The target was a fimbrial protein from Escherichia coli.

Target sequence: MNKYIIQWCFTVFIFSFSGATFAAPKGICTSDNGAFHSTLDFSGYLITADENKVGETFNKTVTNGDSYPAHCHCDTGKVGEFPYIYYTARINEALSYAGVRSNVNYFNLNPNLDVGISIDLLGVGYINAPFEYHANRPTGGSYKCSRTDPLSISSGAKAIIYFYIKKTFAGKLIIPETLVAKLYGTISRDTPVDYSQPMADVYIRGDITAPQSCEINSLRPINFDFKEIPAADFSSVAGSTVTTHKITKTVTIELSVLGSVA

Starting nanobody, numbered sequentially along the chain: EVQLVESGGGVVQPGGSLRLSCAASGFTFSSYGMYWYRQAAGIERELIARIQTTGRTTYVDSVKGRFTISRDNSENTMYLQMNSLRAEDTGLYYCAKDGDPPEPFSQLIWGQGTLVTVSS

Predicted complex (target, then binder):
């Protein structure tokens, strides 16, 4: 029993590591020592009361200023240079799709917010994720295939983070460090992406502060009826109080808090 | 001009410790990720430790728990504390600086290396 299980596990394991296109395929770009951990911090983001309404969107461009060492694995039968890196971005599968709004794909982040992300590609600008095989546009030469001289890559370190309000909030809403996207690279559109070897894991974190507001009495007027007051009872001095005709009215008001407590 | 100068290499017995230093100049040190690479004879250089601008560290599995990368931005210096050294840790240790984005052909900038020999 154990002997056959071990042999079956070894057979599957050996097949998985036997150099199939998944192990070390030519044309795959990888970050040295595993995926780059990119943190995009938007802490201290303030929104207005008008932005804190169901259906509103807002965004922030964030960069961490980091780069990471990477190698692109060239074909043994090809020259050691290539013109573009073809990027593929996938959204974290834990974030369910929430739809397209204004040409941005949104994904469920938390009870208050949906999130979208557009990743900066060199020479192209921001591309809304998910996307497949989007070439960058470097200038001034070509990338080199080198086993000893890694490329310095910054893709995944700069993005636009988009938010959609699905439930209002008041005060500070904290977003803990959350994986949003994985970024992959190849030297060709014909090279299958190795989804086990992302170049970068793109995280967001921070907080968003919305102002609290209240409506008084749903903007309904409070009516006072001043009964007839003889003209002789008024003072001829402007701004004087009429002490003989005091009217007091007790009213009940309703307060409505605009926005949910986060 | 960017310069990276490694020091602290030497001969040590298995189980011993060494602390490598990388003195950096010619750039804003705190704005760049920094790396330690290792090269054994006849083998390509390998990334063994990384420290990001945020202070986040990562290690190759073979050194995890034994090596600690750190940086002192006020002294423009990166360190590698190497404990429980093994014979397979023998090699040239290079300090490397991240390239200057957005240049697509930016490469890491290397120091000269410092030799670590672990032998009985």
């Amino acid at each position: 029993m154990n002997k056959y299980i071990i042999q079956w596990c070894f057979t599957v394991f050996i097949f998985s590591f036997s150099g199939a296109t998944f192990a070390a395929p030519k044309g795959i770009c990888t970050s040295d020592n595993g995926a780059f951990h990119s943190t995009l911090d938007f802490s201290g983001y303030l929104i207005t009361a008008d932005e804190n309404k169901v259906g509103e969107t807002f965004n922030k461009t964030v960069t961490n200023g980091d780069s990471y060492p990477a190698h692109c694995h060239c074909d043994t039968g090809k020259v050691g240079e290539f013109p573009y890196i073809y990027y593929t971005a996938r959204i974290n599968e834990a974030l369910s799709y929430a739809g397209v709004r204004s040409n941005v794909n949104y994904f469920n982040l938390n009870p208050n917010l949906d999130v979208g992300i557009s990743i900066d590609l060199l020479g192209v600008g921001y591309i809304n994720a998910p996307f497949e095989y989007h070439a960058n546009r470097p200038t001034g030469g070509s990338y080199k295939c080198s086993r000893t001289d890694p490329l310095s890559i910054s893709s995944g370190a700069k993005a636009i983070i988009y938010f959609y309000i699905k439930k209002t909030f008041a005060g500070k809403l904290i977003i803990p460090e959350t994986l949003v996207a994985k970024l992959y690279g190849t030297i060709s559109r014909d090279t299958p992406v190795d989804y086990s070897q992302p170049m970068a894991d793109v995280y967001i974190r921070g907080d968003i502060t919305a102002p609290q507001s209240c409506e008084i009495n749903s903007l309904r007027p409070i009516n006072f009826d001043f009964k007839e007051i003889p003209a002789a009872d008024f003072s001829s001095v402007a701004g004087s109080t009429v002490t003989t005709h005091k009217i007091t009215k007790t009213v009940t008001i309703e307060l409505s808090v605009l926005g949910s407590v986060a | 001009e960017v310069q990276l100068v490694e020091s602290g290499g030497g001969v040590v017995q298995p189980g011993g410790s060494l602390r490598l230093s990388c003195a950096a100049s010619g750039f804003t040190f705190s704005s760049y990720g920094m790396y330690w690479y290792r090269q054994a004879a006849g083998i390509e250089r390998e990334l063994i430790a990384r420290i990001q601008t945020t202070g986040r560290t990562t290690y190759v599995d073979s050194v995890k728990g034994r090596f600690t990368i750190s940086r002192d931005n006020s002294e423009n210096t990166m360190y590698l504390q190497m404990n429980s050294l093994r014979a397979e840790d023998t090699g040239l240790y290079y300090c490397a600086k991240d390239g200057d984005p957005p240049e697509p052909f930016s490469q890491l900038i290397w120091g000269q290396g410092t030799l670590v020999t672990v032998s009985s």

All structures and effects on binding were computational predictions, and none was measured.

## Trial 1: Q52E, R56A, P104W

In the binder's CDR2, Gln52 touched target Phe36, His37 and Asp66, while Arg56 hydrogen-bonded to His37 and formed a salt bridge with Glu177. In CDR3, Pro104 rested on target Pro138 and Tyr143.

The variant showed a loss in predicted affinity, so the starting design remained the current lead. No reliable pose emerged. Lost CDR2 contacts may have contributed, but the swaps could not be judged separately.

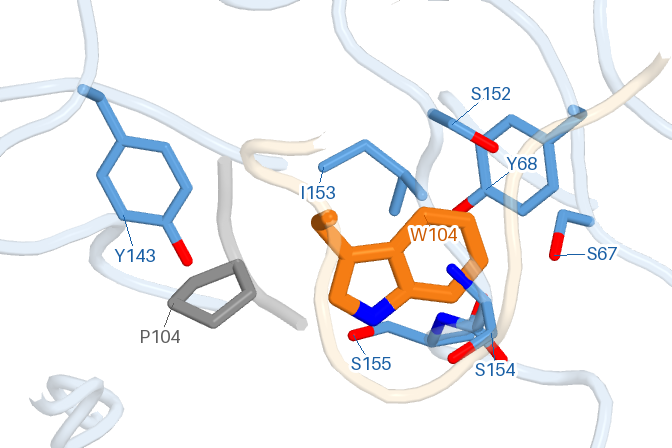
P104W overlaid on the earlier pose, with the old side chain gray, the new one orange and target residues, including Tyr143 and Ser152, blue. These views use one predicted model apiece and draw its polar contacts as dashes; the text goes by what most predictions agree on, which may be fewer bonds.

## Trial 2: T53D

Binder Thr53, in CDR2, lay against target Asp66 and hydrogen-bonded to it. On predicted binding, the advantage went to the current lead. The variant could not be placed confidently, possibly because the new carboxylate repelled Asp66.

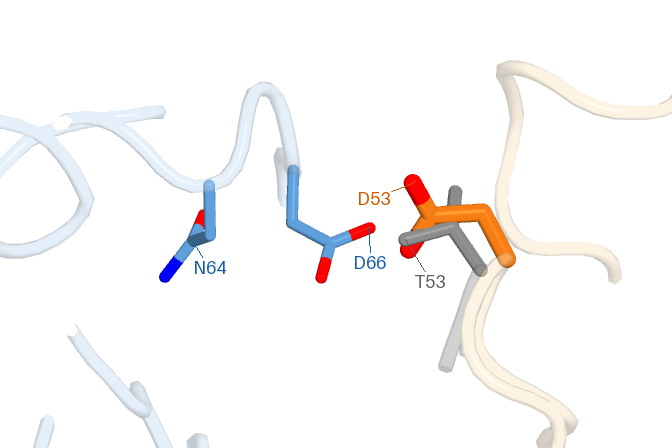
T53D overlaid on the earlier pose, beside target Asn64 and Asp66.

## Trial 3: G33R

Gly33, in the binder's CDR1, grazed target Asp66. The swap seemed to hurt modelled binding and was dropped. The pose was uncertain. Arginine can complement an acidic neighbour, but it may have been too bulky for a space that held glycine.

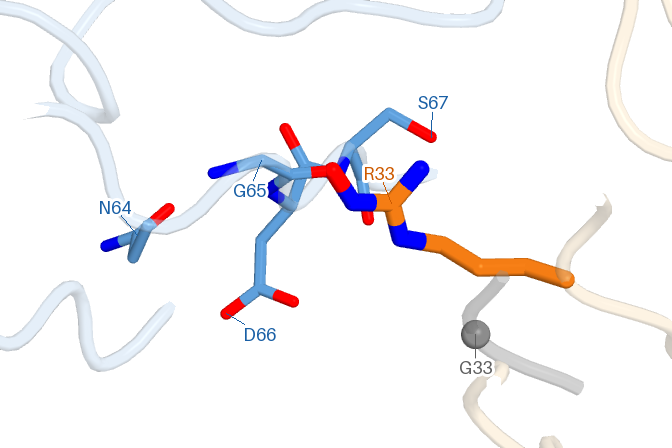
G33R beside the target stretch from Asn64 to Ser67.

## Trial 4: R56K

Binder Arg56 engaged target His37 and Glu177. Lysine brought a loss in predicted affinity and was not kept. With no dependable pose, the cause was unclear, but positive charge alone appeared insufficient. Arginine's flat guanidinium group may have suited the histidine better.

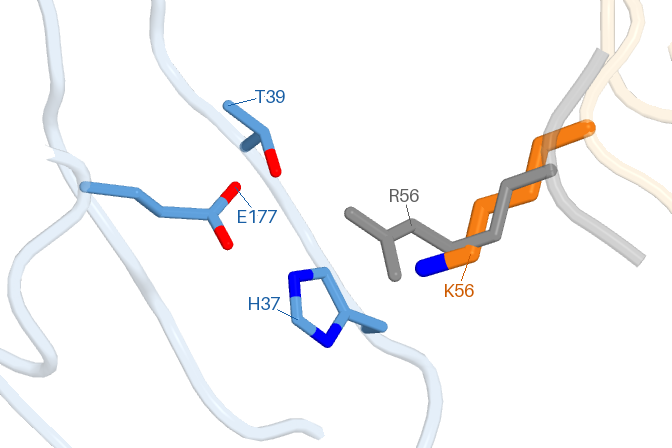
R56K with target His37, Thr39 and Glu177.

## Trial 5: D98Q

Asp98, in the binder's CDR3, hydrogen-bonded to target Ser152 and the backbone of Ser67. The variant held a large advantage in predicted binding and became the current lead.

Gln98 hydrogen-bonded to the backbones of target Gly65 and Ser67 and to the Ser67 side chain, and it lay against Asp66. A longer, neutral amide probably eased repulsion from Asp66 while supplying a hydrogen-bond donor. Elsewhere, binder Phe105 gained target Pro83, Ile85 and Pro138 but left Gly140, and binder Glu44 and Pro104 lost some packing.

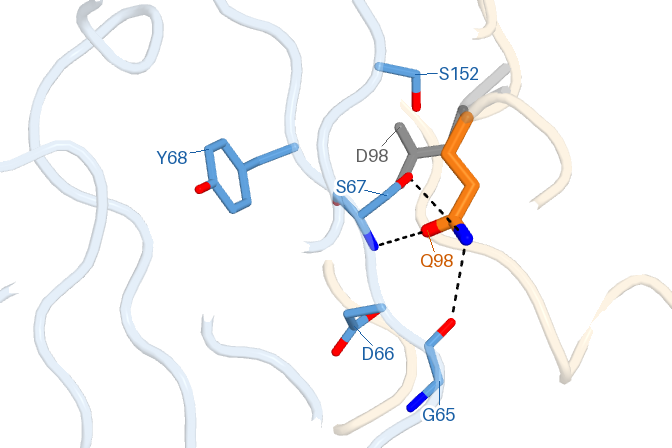
D98Q with target Gly65, Asp66, Ser67 and Ser152.

## Trial 6: E103A

Binder Glu103, in CDR3, made marginal contact with target Leu122. The swap looked neutral for predicted binding, and the current lead stood. Ala103 made no consistent contact, suggesting that the glutamate had contributed little.

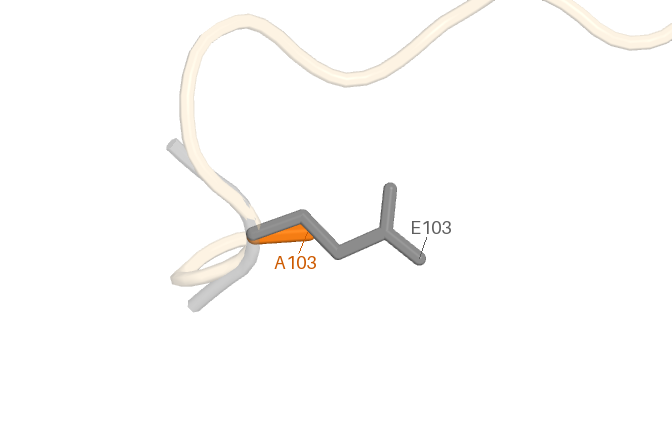
E103A, with no target residue close enough to draw.

## Trial 7: Y35V, S106Q, Q107N

Binder Tyr35, in CDR1, hydrogen-bonded to the backbone of target Ser67 and leaned on Pro69. In CDR3, Ser106 paired backbones with target Ser152, and Gln107 touched target Arg147.

Predicted affinity fell sharply, and the swaps were discarded. No trustworthy pose was found. Valine lacks tyrosine's reach and hydroxyl, a plausible cost, though either CDR3 swap could also have mattered.

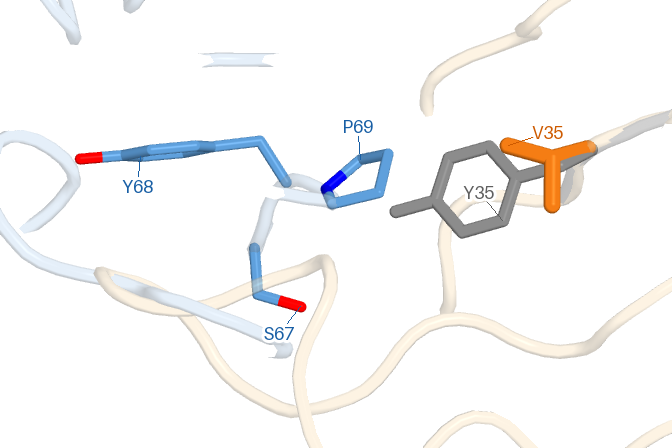
Y35V overlaid on the earlier pose, with target Ser67, Tyr68 and Pro69.

## Trial 8: Q52R, P104G, Q107L

Binder Gln52 sat against target Phe36 and hydrogen-bonded to Asp66 and the His37 backbone. Binder Pro104 and Gln107 touched target Pro138 and Arg147, respectively.

The current lead kept a wide advantage in computed binding. The variant's placement was unresolved. Crowding at position 52 or a floppier CDR3 might have been responsible, but neither was isolated.

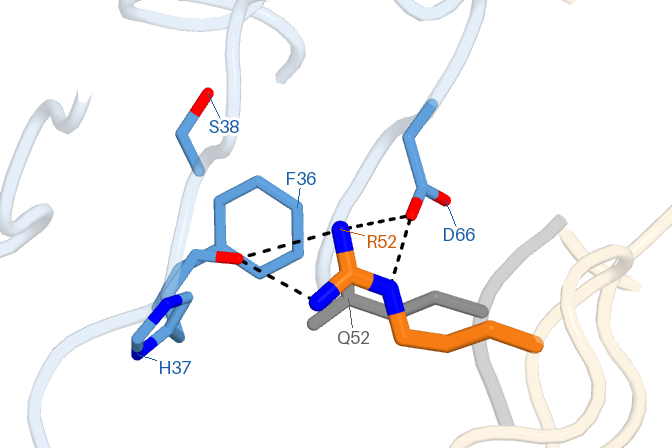
Q52R with target Phe36, His37 and Asp66.

## Trial 9: P102S

Pro102, in the binder's CDR3, brushed target Leu122. The swap appeared to help predicted binding greatly and joined the current lead.

Ser102 also just brushed Leu122, so its own contacts did not explain the gain. However, the backbone of binder Pro101 gained a hydrogen bond to target Ser154, and binder Phe105 settled against target Gly141. Removing proline's constraint may have let neighbouring residues fit better.

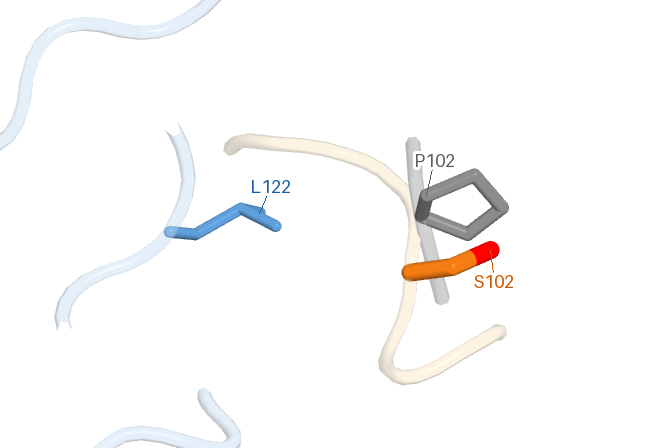
P102S near target Leu122.

## Trial 10: R50N

Binder Arg50, in CDR2, hydrogen-bonded to the backbone of target Asp32. The variant lost predicted affinity and was set aside. Asn50 had no stable partner, and binder framework residue Leu47 lost its backbone hydrogen bond to target Asn33. Asparagine was probably too short to secure this patch.

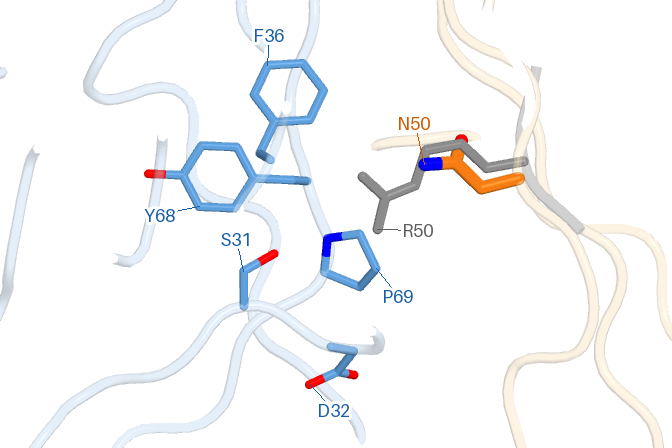
R50N with target Asp32, Phe36 and Tyr68.

## Trial 11: S31T, T54N, S106G

On the binder, Ser31 in CDR1 skimmed target Gly65, Thr54 in CDR2 had no lasting contact, and Ser106 in CDR3 paired backbones with target Ser152. Predicted binding favored the variant, and all three swaps entered the current lead.

Thr31 still skimmed Gly65, Asn54 just reached target Thr39, and Gly106 kept the backbone pairing. Binder Gln107 lost a hydrogen bond to target Arg147. These contacts did not account for the gain, and no single swap could be credited.

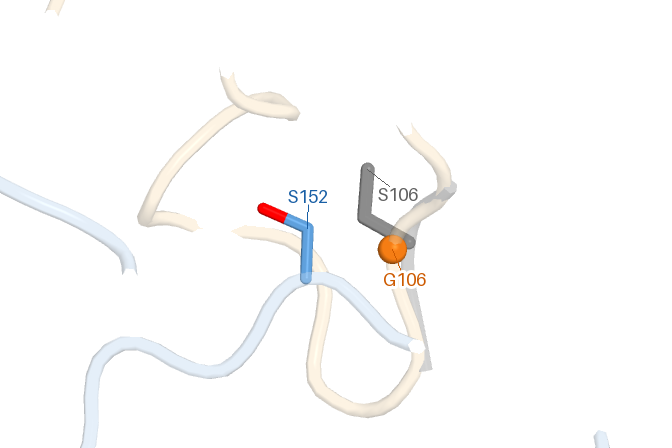
S106G beside target Ser152.

## Trial 12: T53I

Binder Thr53 hydrogen-bonded to target Asp66 and the backbone of Asn64. Isoleucine seemed to leave modelled binding about the same and was not adopted. It lay against target Gly65 and Asp66 and kept the hydrogen bond from its own backbone to Asp66. Added packing may have offset the lost hydroxyl.

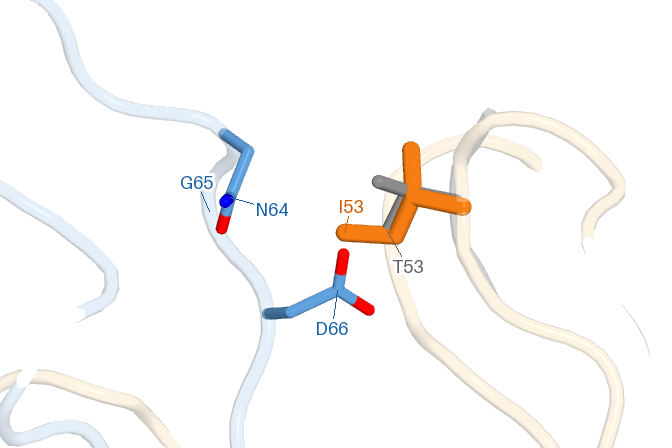
T53I with target Asn64, Gly65 and Asp66.

## Trial 13: R56N, Q98S, F105L

Binder Arg56 held target His37, and binder Gln98 bonded to the target backbone at Gly65 and Ser67. In CDR3, Phe105 nestled among target Pro83, Tyr84, Ile85, Pro138 and Gly141 through Tyr143.

Predicted affinity dropped, leaving the current lead in place. Asn56 and Ser98 scarcely reached the target. Leu105 lost target Pro83, Tyr84 and Gly141 while gaining Leu151, and binder Tyr37 gained a hydrogen bond to target Asp32. Each smaller side chain gave up contacts, so any could have contributed.

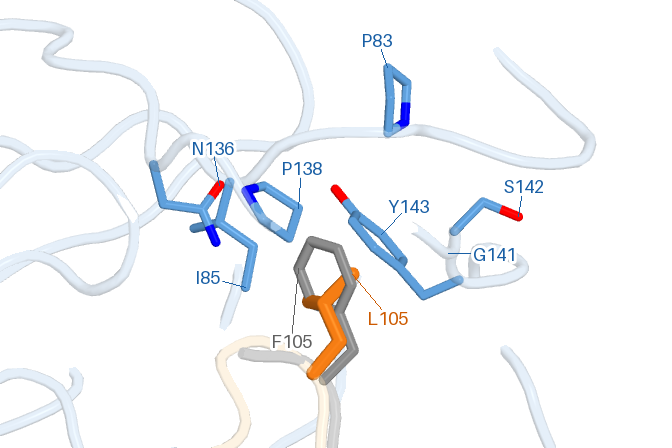
F105L with target Pro83, Ile85, Pro138 and Tyr143.

## Trial 14: T53Y, N54R, R56N

In the binder's CDR2, Thr53 bonded to target Asn64 and Asp66, Asn54 grazed target Thr39, and Arg56 held target His37. The current lead came out far ahead in predicted binding.

Tyr53 kept only the Asn64 bond, Arg54 lightly touched target Thr63 and Asn64, and Asn56 disengaged. Binder Gln52 and Gln98 lost hydrogen bonds to target His37 and Ser67, respectively, although binder Gly99 gained one to Ser67. Together the swaps seemed to unsettle their neighbours.

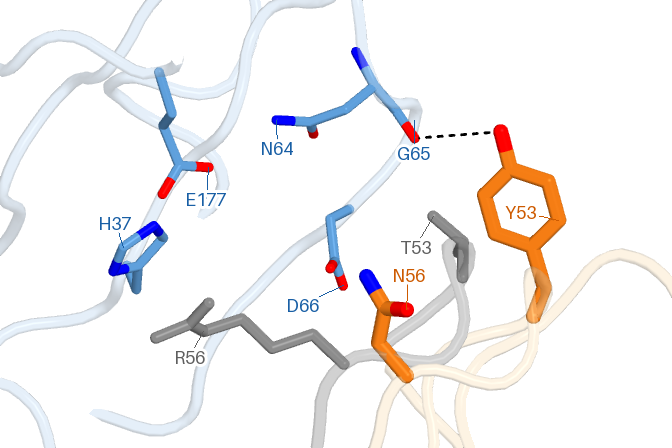
T53Y and R56N with target His37, Asn64, Asp66 and Glu177.

## Trial 15: R56T

Binder Arg56 lay against target His37 and hydrogen-bonded to it. The swap appeared to weaken computed binding and was dropped. Thr56 made no persistent contact. Alongside the lysine result, this suggested that the site favored both arginine's reach and its head group.

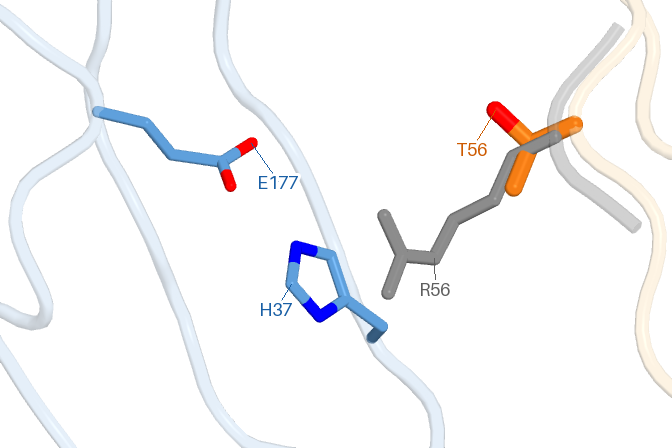
R56T with target His37 and Glu177.

## Trial 16: Q52F, T53R, E103M

Binder Gln52 contacted target Phe36 and His37, binder Thr53 bonded to target Asn64 and Asp66, and binder Glu103 skimmed target Leu122 and Ser152.

Predicted binding strongly favored the current lead. The variant had no convincing pose. Since position 103 had tolerated alanine, the bulky CDR2 swaps were the likelier cause, though this was not tested separately.

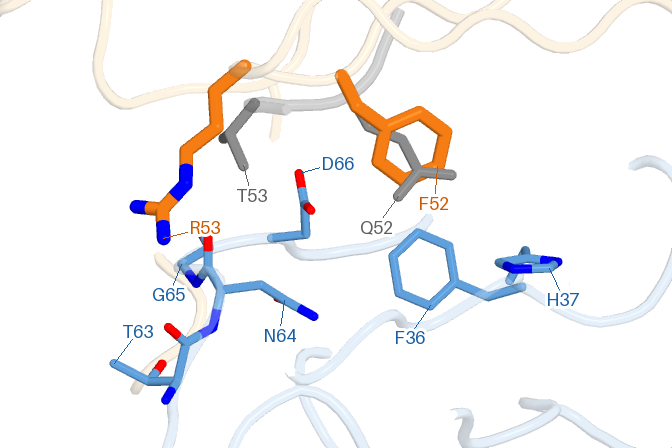
Q52F and T53R overlaid on the earlier pose, with target Phe36, His37, Asn64 and Asp66.

## Trial 17: Q98D

Binder Gln98 hydrogen-bonded to the backbones of target Gly65 and Ser67. Restoring aspartate lowered predicted affinity, so glutamine stayed. Asp98 kept the Ser67 bond, lost the Gly65 bond and put its negative charge near target Asp66, supporting the repulsion inferred in trial 5. Binder Leu108 also lost contact with target Ser152.

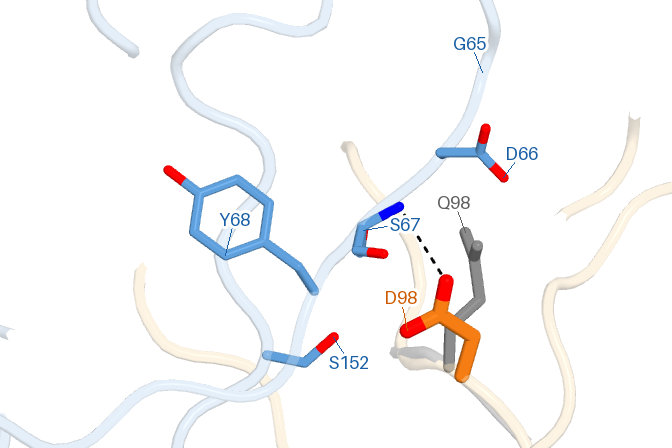
Q98D with target Gly65, Asp66, Ser67 and Ser152.

## Best design

The trial 11 variant ranked best, with predicted binding far above the start. It carried S31T, T54N, D98Q, P102S and S106G.

Final sequence: EVQLVESGGGVVQPGGSLRLSCAASGFTFSTYGMYWYRQAAGIERELIARIQTNGRTTYVDSVKGRFTISRDNSENTMYLQMNSLRAEDTGLYYCAKQGDPSEPFGQLIWGQGTLVTVSS

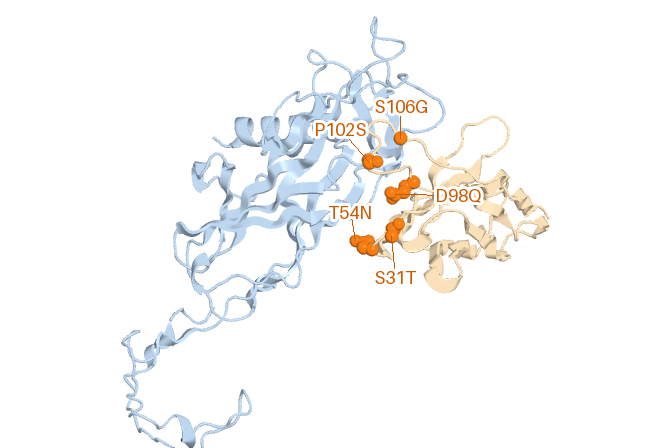
The final complex, with the target pale blue, the binder pale orange and side chains that differ from the start as orange spheres.

## What the predictions favored

Along the target's Asn64 to Ser67 loop, the predictions favored neutral binder residues: glutamine at 98 to reach the backbone, and threonine or isoleucine at 53. Arginine was preferred at binder positions 50 and 56, reaching target Asp32 and His37. Binder Tyr35 and Gln52 combined packing with hydrogen bonds to the target backbone, although neither was varied alone.

In CDR3, serine was favored over proline at 102, perhaps for flexibility. Binder Phe105 supplied broad aromatic packing, Leu108 and Trp110 covered target Pro150, and the CDR3 backbone bonded to target Ser152 and Ser154. Those roles rested mainly on modelled contacts.

The predictions argued against aspartate at binder positions 53 and 98 near target Asp66, arginine at 33, and shorter replacements for Arg50 or Arg56. Combinations that placed bulky residues at 52 or 53 also fared badly.